Interviewer: The target is [ribosomal protein bS18]-alanine N-acetyltransferase from Rhodobacterales: MRLSAEELAALSARAYIHMKPWNAPAFAGTLEQPASLLVSEPGGFVLGLVVLDEAEILALATDPSLQRQGVGRRLLEAFEAEASTRGAKTVFLEVAAANSPAQRFYSACGYTLTGRRKGYYRHADGTRDDALLMRRALT

The starting binder is a nanobody: QWQLVESGGGLVQAGGSLRLSCTASGFTFSRAHFGWYRQTAGNEREWVAFISSWGSTNYADSVKGRFTISRDNAKNTVYLQMNSLKPEDTAVYYCAAQAKNEPLFSWGQGTPVTVSS

Structure prediction before any mutation:
């Protein structure tokens, strides 16, 4: 099942608390890229890019009302499977250092910390936060 | 709002070289991924090269070994060095940017490259 750009934006607005939610034009523009990969269901999505042997997760969100029901893990596994079919051997992503729930989620899904950029994110209050690079090899 | 301006295109003989530039206006250059694409009349755009915000690069098989993508974050500029050019490299070349913290994807206006026999 494929969510529309408008549905993705509405879900993003409900789910994001650590960074600016994506709006419908941004989803539409991203999906025009040949490299884009979207995996979605009514309660969540994973959106990324697959270029040759690498895939990057650009956004992952689940409806807050459906958390702890395995939606995020199921979607991430489906993303990884499709990325692998396209030839990806690794998946990676960035997450704000302050976003502990996301870090725990990806760590539980087999991702490891492989890098850090100081002051990479700007919060709404003007403070800065580090970006953590997390990565998983695909089998 | 991002603006991407390509430059460096032109007419060159087969076997020659050109360097394309893509200058980005915006505060998130270092967080963005960039790609080069090309398009001939009547065809879909073809991916050519990619560079991540972390410096990883990938190339289409048709240009591997001849083209090099690079970035200079201090100048907000992405480059495509094109060597050993062939007539089949003739196309309009586009820079594209994908930001992730600012949910934005943008195309440049294109710079034409003509490789003559």
């Amino acid at each position: 099942m494929r969510l529309s750009a408008e549905e993705l934006a509405a879900l993003s607005a409900r789910a994001y608390i650590h960074m600016k939610p994506w709006n419908a034009p941004a989803f539409a523009g991203t999906l025009e890229q040949p490299a884009s990969l979207l995996v979605s269901e009514p309660g969540g999505f994973v959106l990324g890019l697959v270029v040759l042997d690498e895939a990057e997760i650009l956004a992952l969100a689940t409806d807050p009302s459906l958390q702890r029901q395995g939606v995020g893990r199921r979607l991430l596994e489906a993303f990884e499977a499709e990325a692998s079919t396209r030839g990806a051997k690794t998946v990676f992503l960035e997450v704000a250092a302050a976003n502990s729930p996301a870090q725990r989620f990806y760590s539980a899904c087999g991702y490891t910390l492989t890098g850090r950029r100081k002051g990479y994110y700007r919060h709404a209050d003007g403070t800065r936060d580090d970006a953590l690079l997390m990565r998983r090899a695909l089998t | 709002q991002w603006q991407l301006v390509e430059s460096g295109g032109g007419l060159v003989q087969a076997g020659g070289s050109l360097r394309l530039s893509c200058t980005a206006s915006g505060f998130t250059f270092s967080r963005a991924h960039f790609g080069w694409y090309r398009q001939t009349a009547g065809n879909e755009r073809e991916w050519v090269a990619f560079i991540s915000s972390w410096g990883s690069t990938n190339y289409a098989d048709s240009v591997k070994g001849r083209f090099t993508i690079s970035r200079d974050n201090a100048k907000n500029t992405v480059y495509l060095q094109m060597n050993s050019l062939k007539p089949e490299d003739t196309a309009v070349y586009y820079c594209a940017a994908q930001a992730k913290n600012e949910p934005l994807f943008s195309w440049g206006q294109g710079t034409p490259v003509t490789v003559s026999s």

Where do they meet?

Designer: At a site built largely from target strands, with hydrophobic L49, V51, L58 and F92, acidic E54, E56 and E94, and a stretch carrying R117, Y120 and Y121. A loop bearing W22 and a helix also contribute. Numbering is sequential along each chain and follows no antibody scheme. All structures and outcomes here are computed predictions, untested by experiment.

Interviewer: After the binder swap P103->A, does binding go down?

Designer: No, predicted binding goes up. In CDR3, proline rests against target W22, while alanine touches both W22 and K20. Removing the rigid ring may let the loop settle better, and binder N101 also gains contact with target Y120. This design becomes the running best.

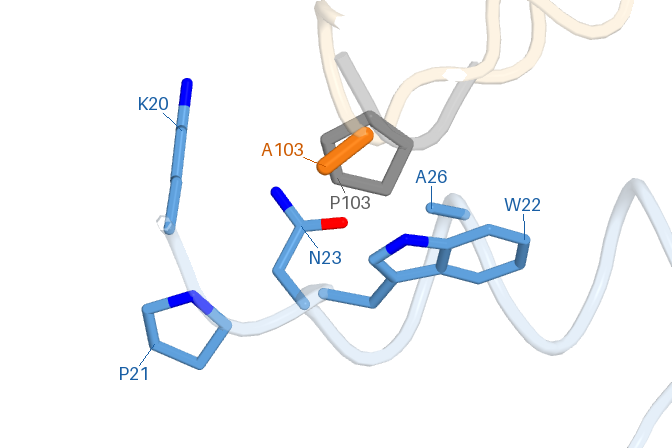
P103->A, with the old side chain gray, the new one orange, and target residues including K20, P21 and W22 blue. Dashes in these pictures mark polar contacts in a single prediction; the text follows the consensus of the predictions, so the two can differ.

Interviewer: Is binding impaired by K100->Y?

Designer: Yes, severely, in the prediction. This CDR3 lysine forms a salt bridge with target E56 and lies against target L58. With tyrosine, no reliable bound arrangement emerges, so I can only infer that the lost charge or added bulk is responsible. Lysine stays.

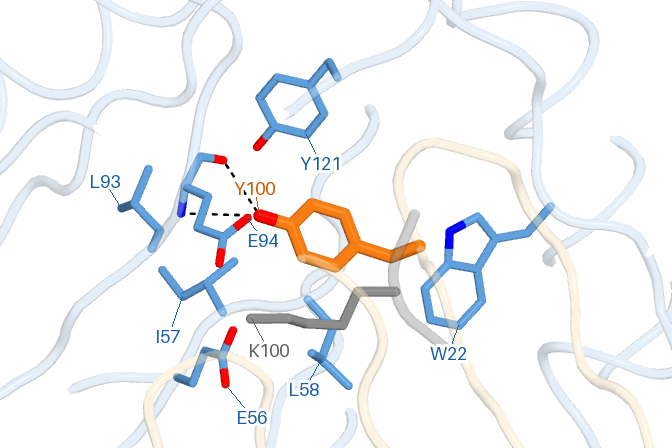
K100->Y, shown with target E56, L58, E94 and Y121.

Interviewer: Does W54->R make this a weaker binder?

Designer: Yes, it is predicted to be weaker. The CDR2 tryptophan hydrogen-bonds to target E54 and leans on E56 and F92. Arginine makes a salt bridge with E54 but sits near target R135, where repulsion may outweigh that gain. Tryptophan is kept.

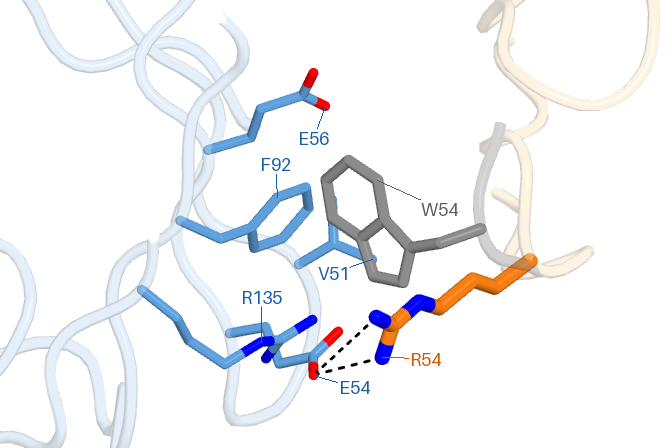
W54->R, with target E54, E56, F92 and R135.

Interviewer: Does binding drop after R31->W?

Designer: No, modelled binding rises instead. Both side chains at this CDR1 position lie against target R117 and Y120, but arginine puts a positive charge beside R117. Tryptophan probably helps by keeping the contact without the repulsion. Although binder Q98 loses touch with target W22, the swap joins A103 in the running best.

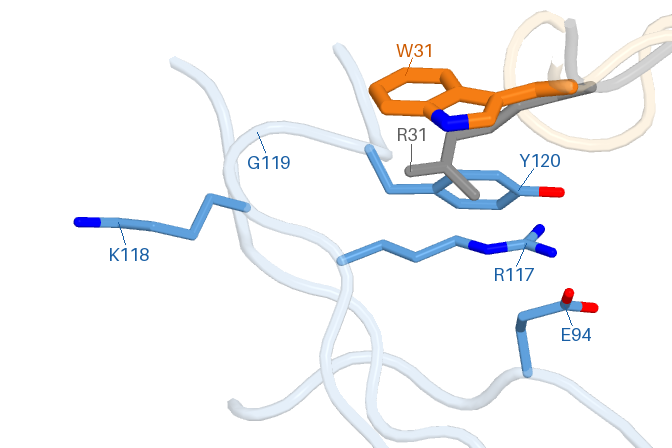
R31->W, with target R117, K118, G119 and Y120.

Interviewer: Does K100->W impair binding?

Designer: Yes, predicted binding is greatly impaired. In the running best, lysine pairs with target E94, hydrogen-bonds to the backbone of target I57 and touches target L58. The tryptophan design cannot be placed on the target with confidence. A large neutral ring seems a poor substitute for a slender, charged chain here, and lysine remains.

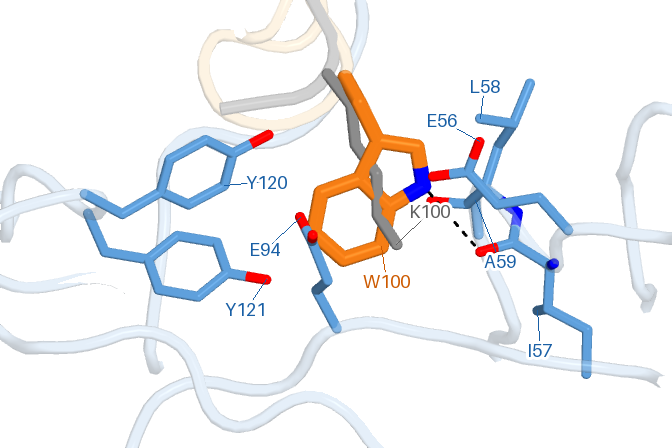
K100->W, with target E56, I57, L58 and E94.

Interviewer: Is the binder weaker with N58->L?

Designer: Not weaker; it is predicted to be much stronger. The CDR2 asparagine has no lasting target contact, whereas leucine nestles against target V51 and L52. Binder W54 also picks up V51. Covering this hydrophobic patch with a nonpolar side chain is the likely benefit, and the swap is carried forward.

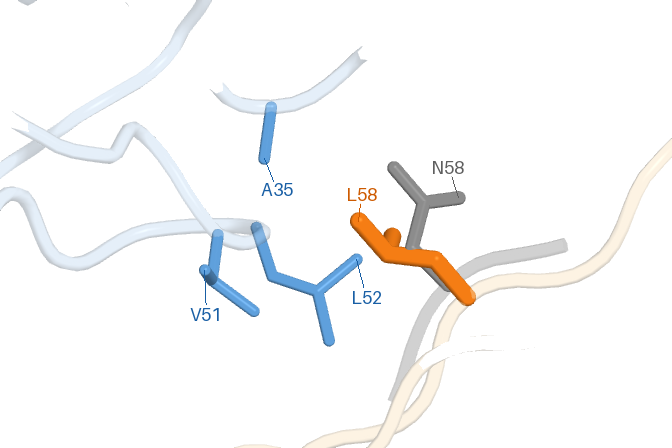
N58->L, with target A35, V51 and L52.

Interviewer: After L104->K, does binding go down?

Designer: No, it is expected to stay about level. This CDR3 leucine only grazes target K20 and A26, and lysine only grazes A26. Hydrogen bonds appear from binder Q98 to target Q33 and from binder K100 to the backbone of target E94, but bring no clear gain. The running best keeps leucine.

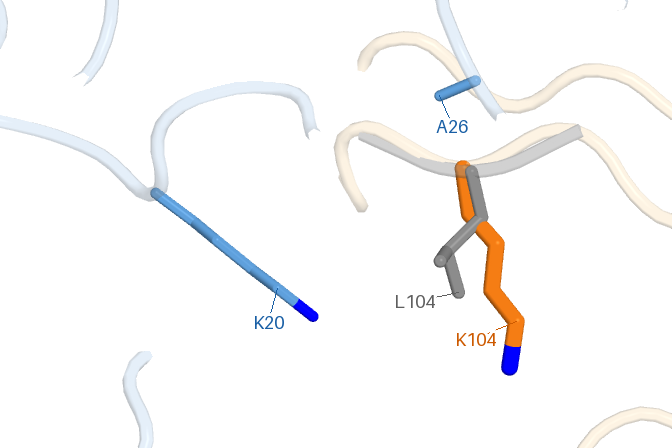
L104->K, with target K20 and A26.

Interviewer: Is binding impaired by F50->Y?

Designer: Yes, computed binding is impaired. Either ring at this CDR2 position sits against target L49 and V51, but with tyrosine, binder H33 loses L49 and binder W54 loses V51. The added hydroxyl may suit this greasy surface poorly and disturb its neighbours. Phenylalanine stays.

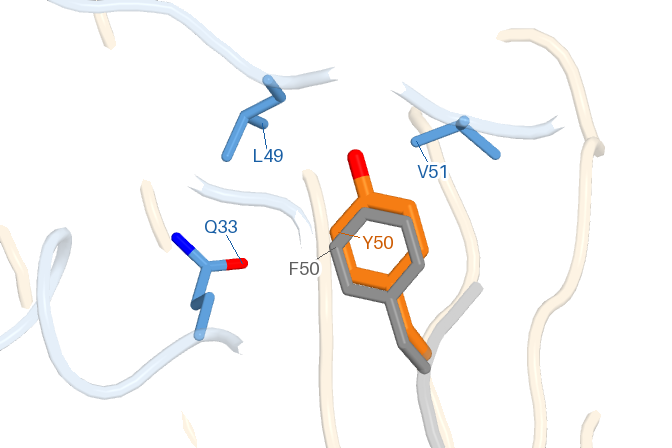
F50->Y, with target Q33, L49 and V51.

Interviewer: With W31 and L58 now in the binder, does K100->Y make it weaker?

Designer: Yes, far weaker by prediction. Here lysine bridges to both target E56 and E94 and touches target L58 and Y120. Tyrosine trades all that for contact with target Y121. Binder F50 gains target Q33, while binder W107 loses target E32. The missing salt bridges probably matter most, and the swap is dropped.

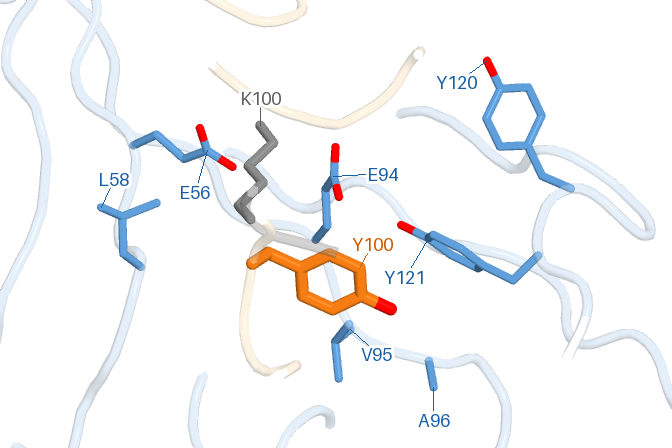
K100->Y, with target E56, E94, Y120 and Y121.

Interviewer: Does binding fall after W31->R?

Designer: Yes, predicted binding falls. Arginine still lies against target R117 and Y120, but brings back the like-charge pairing with R117. Binder N101 loses its hydrogen bond to the target Y120 backbone, and binder E102 its salt bridge with target R122. New contacts from binder W54 to target E54 and binder N101 to target Y121 apparently don't compensate. Tryptophan is retained.

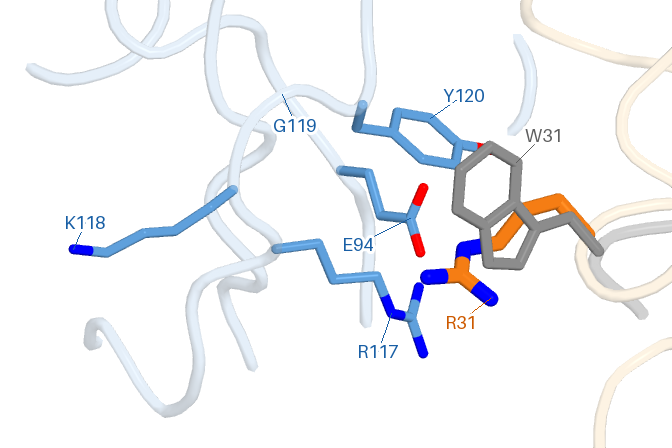
W31->R, with target E94, R117 and Y120.

Interviewer: Does G26->P impair binding?

Designer: No, modelled binding is essentially preserved. The CDR1 glycine just brushes target R122, and proline makes no consistent contact. The position seems too peripheral to matter much, and the running best is unchanged.

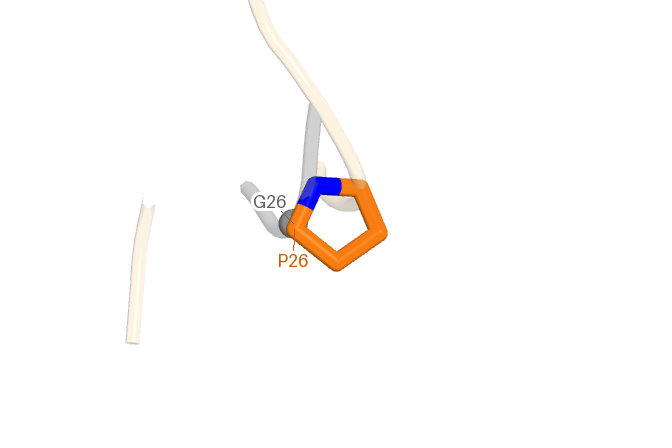
G26->P, with no target residue near enough to be drawn.

Interviewer: Does W31->Y make for a weaker binder?

Designer: Not weaker, just about equivalent in the prediction. Tyrosine meets target R117 and Y120 as tryptophan does, which suggests that either uncharged aromatic ring serves this spot. With no clear advantage to switching, tryptophan stays.

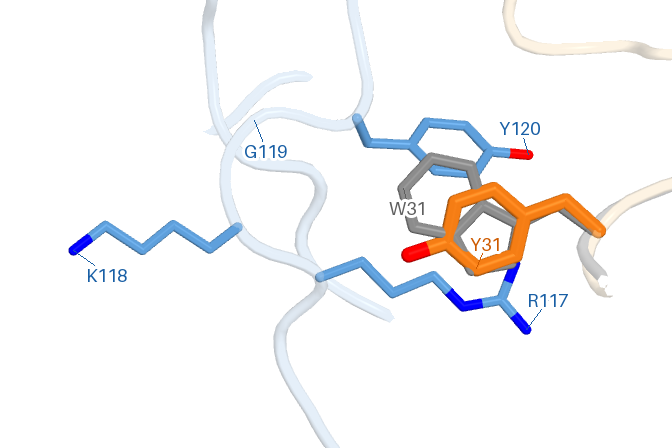
W31->Y, with target R117, K118, G119 and Y120.

Interviewer: After W54->H, does binding go down?

Designer: No, computed binding stays roughly level. Tryptophan touches target V51, E56 and F92, while histidine holds no stable contact, and binder H33 loses target L49. The contacts don't explain this tolerance. It does hint that arginine's trouble here comes from its charge more than from lost packing. The running best keeps tryptophan.

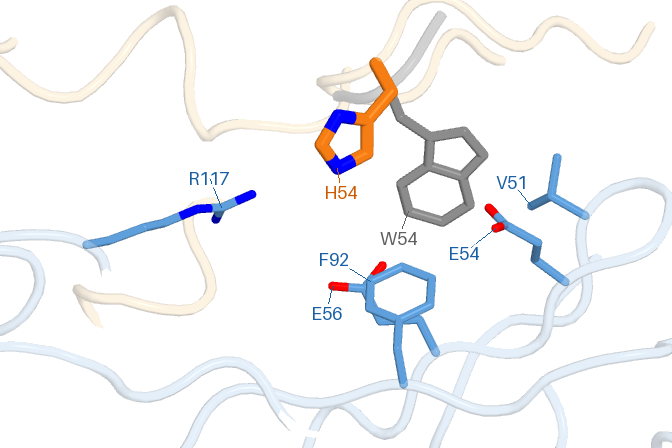
W54->H, with target V51, E54, E56 and F92.

Interviewer: Is binding impaired by K100->F?

Designer: Yes, the predicted loss is large. Phenylalanine finds target W22, T30, L49 and L58, but cannot form the salt bridges to E56 and E94. Binder F50 and W54 gain contacts, while binder F105 loses target Q33 and binder W107 loses target E32. Hydrophobic contact appears unable to replace the charge pairing, so lysine stays.

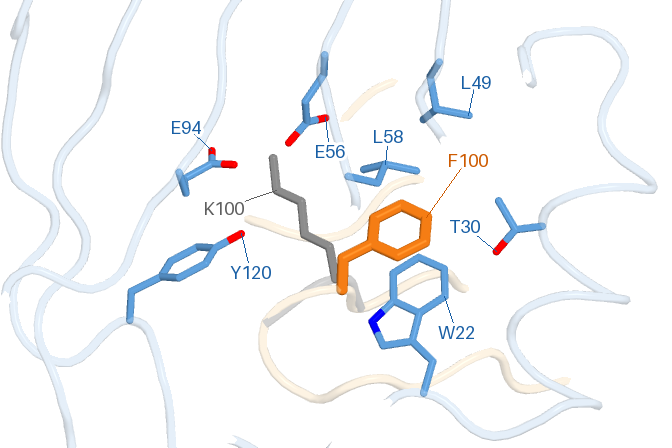
K100->F, with target W22, T30, L49, E56, L58 and E94.

Interviewer: Is the binder weaker with S56->A?

Designer: No, it is expected to be about equivalent. Serine and alanine at this CDR2 position both only skim target V51 and L52, so the hydroxyl seems to matter little. Serine is left in place.

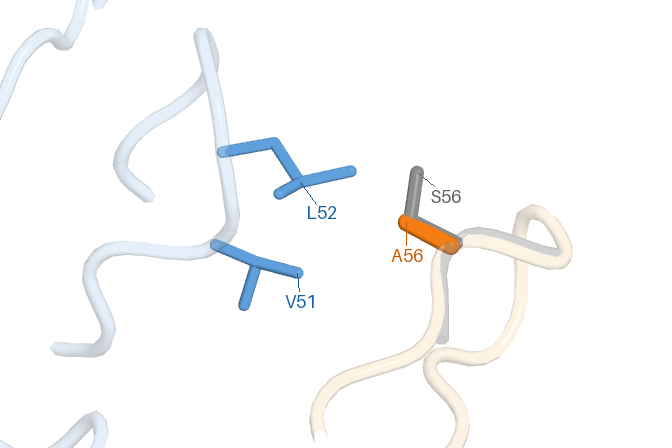
S56->A, with target V51 and L52.

Interviewer: Does binding drop after the binder's L58->I swap?

Designer: No, predicted binding holds about level. Leucine covers target V51 and L52, while isoleucine keeps only L52, and binder W54 gains a hydrogen bond to target E54. Hydrophobic character may count for more than exact shape here. Leucine remains in the running best.

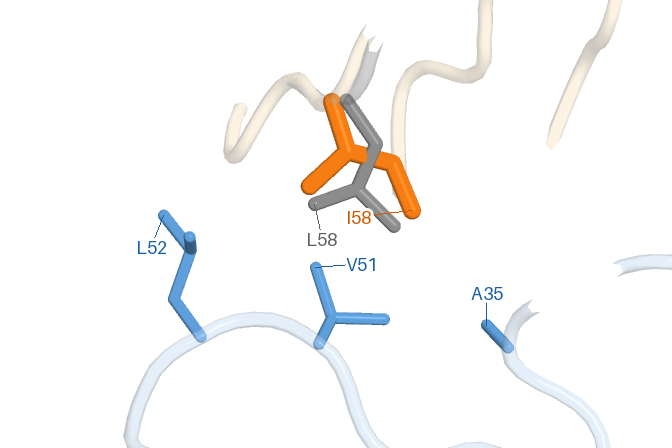
Binder L58->I, with target A35, V51 and L52.

Interviewer: Does K100->L impair binding?

Designer: Yes, modelled binding is impaired, though less than with the aromatic swaps. Leucine touches target W22 and L58 but gives up target Y120 and the salt bridges to E56 and E94. Added contacts from binder F50, W54 and Q98 don't make up the difference. Leucine may fit more easily than a ring, yet it too lacks the charge. Lysine is kept.

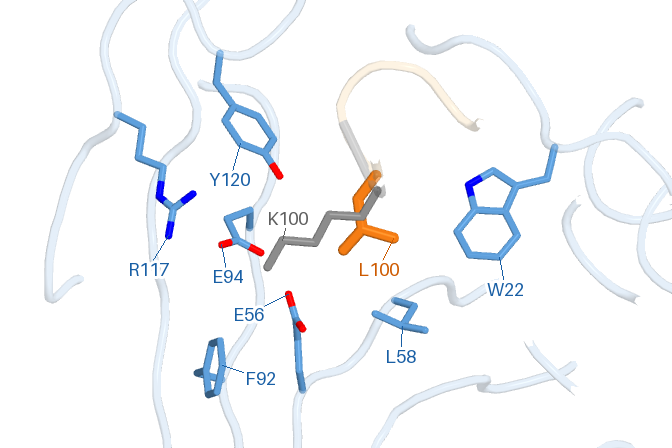
K100->L, with target W22, E56, L58, E94 and Y120.

Interviewer: Which design is best overall?

Designer: The one combining P103->A, R31->W and N58->L, which is predicted to bind far better than the start: QWQLVESGGGLVQAGGSLRLSCTASGFTFSWAHFGWYRQTAGNEREWVAFISSWGSTLYADSVKGRFTISRDNAKNTVYLQMNSLKPEDTAVYYCAAQAKNEALFSWGQGTPVTVSS

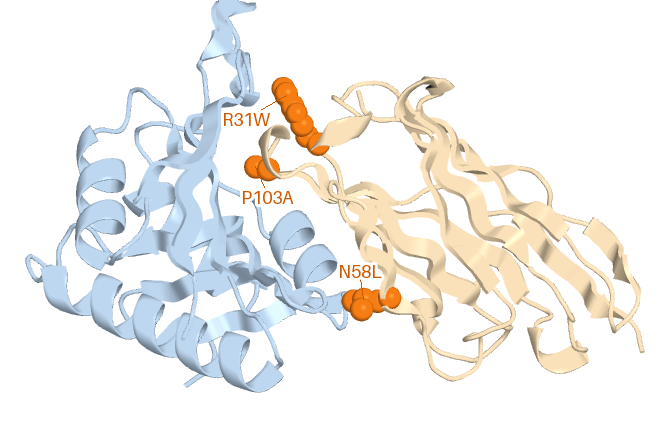
The whole final complex, with the target pale blue, the binder pale orange, and the side chains that differ from the start as orange spheres.

Interviewer: What does this target want from a binder?

Designer: The predictions favor lysine at binder position 100, paired with target E56 and E94. They favor nonpolar cover for target L49, V51 and L52, from phenylalanine at binder position 50 and leucine or isoleucine at 58. Binder position 31 does best with tryptophan or tyrosine against target R117 and Y120, and 103 with alanine rather than proline beside target K20 and W22. Other binder residues, including H33, E102, F105 and framework R45, W47 and W107, also make modelled contacts, though no swap tests them.

The predictions disfavor aromatic residues or leucine at binder position 100, an added hydroxyl at 50, and arginine at 31 or 54, where it meets a target arginine. Position 54 accepts tryptophan or histidine, and the swaps at the binder's peripheral positions 26, 56 and 104 make little predicted difference.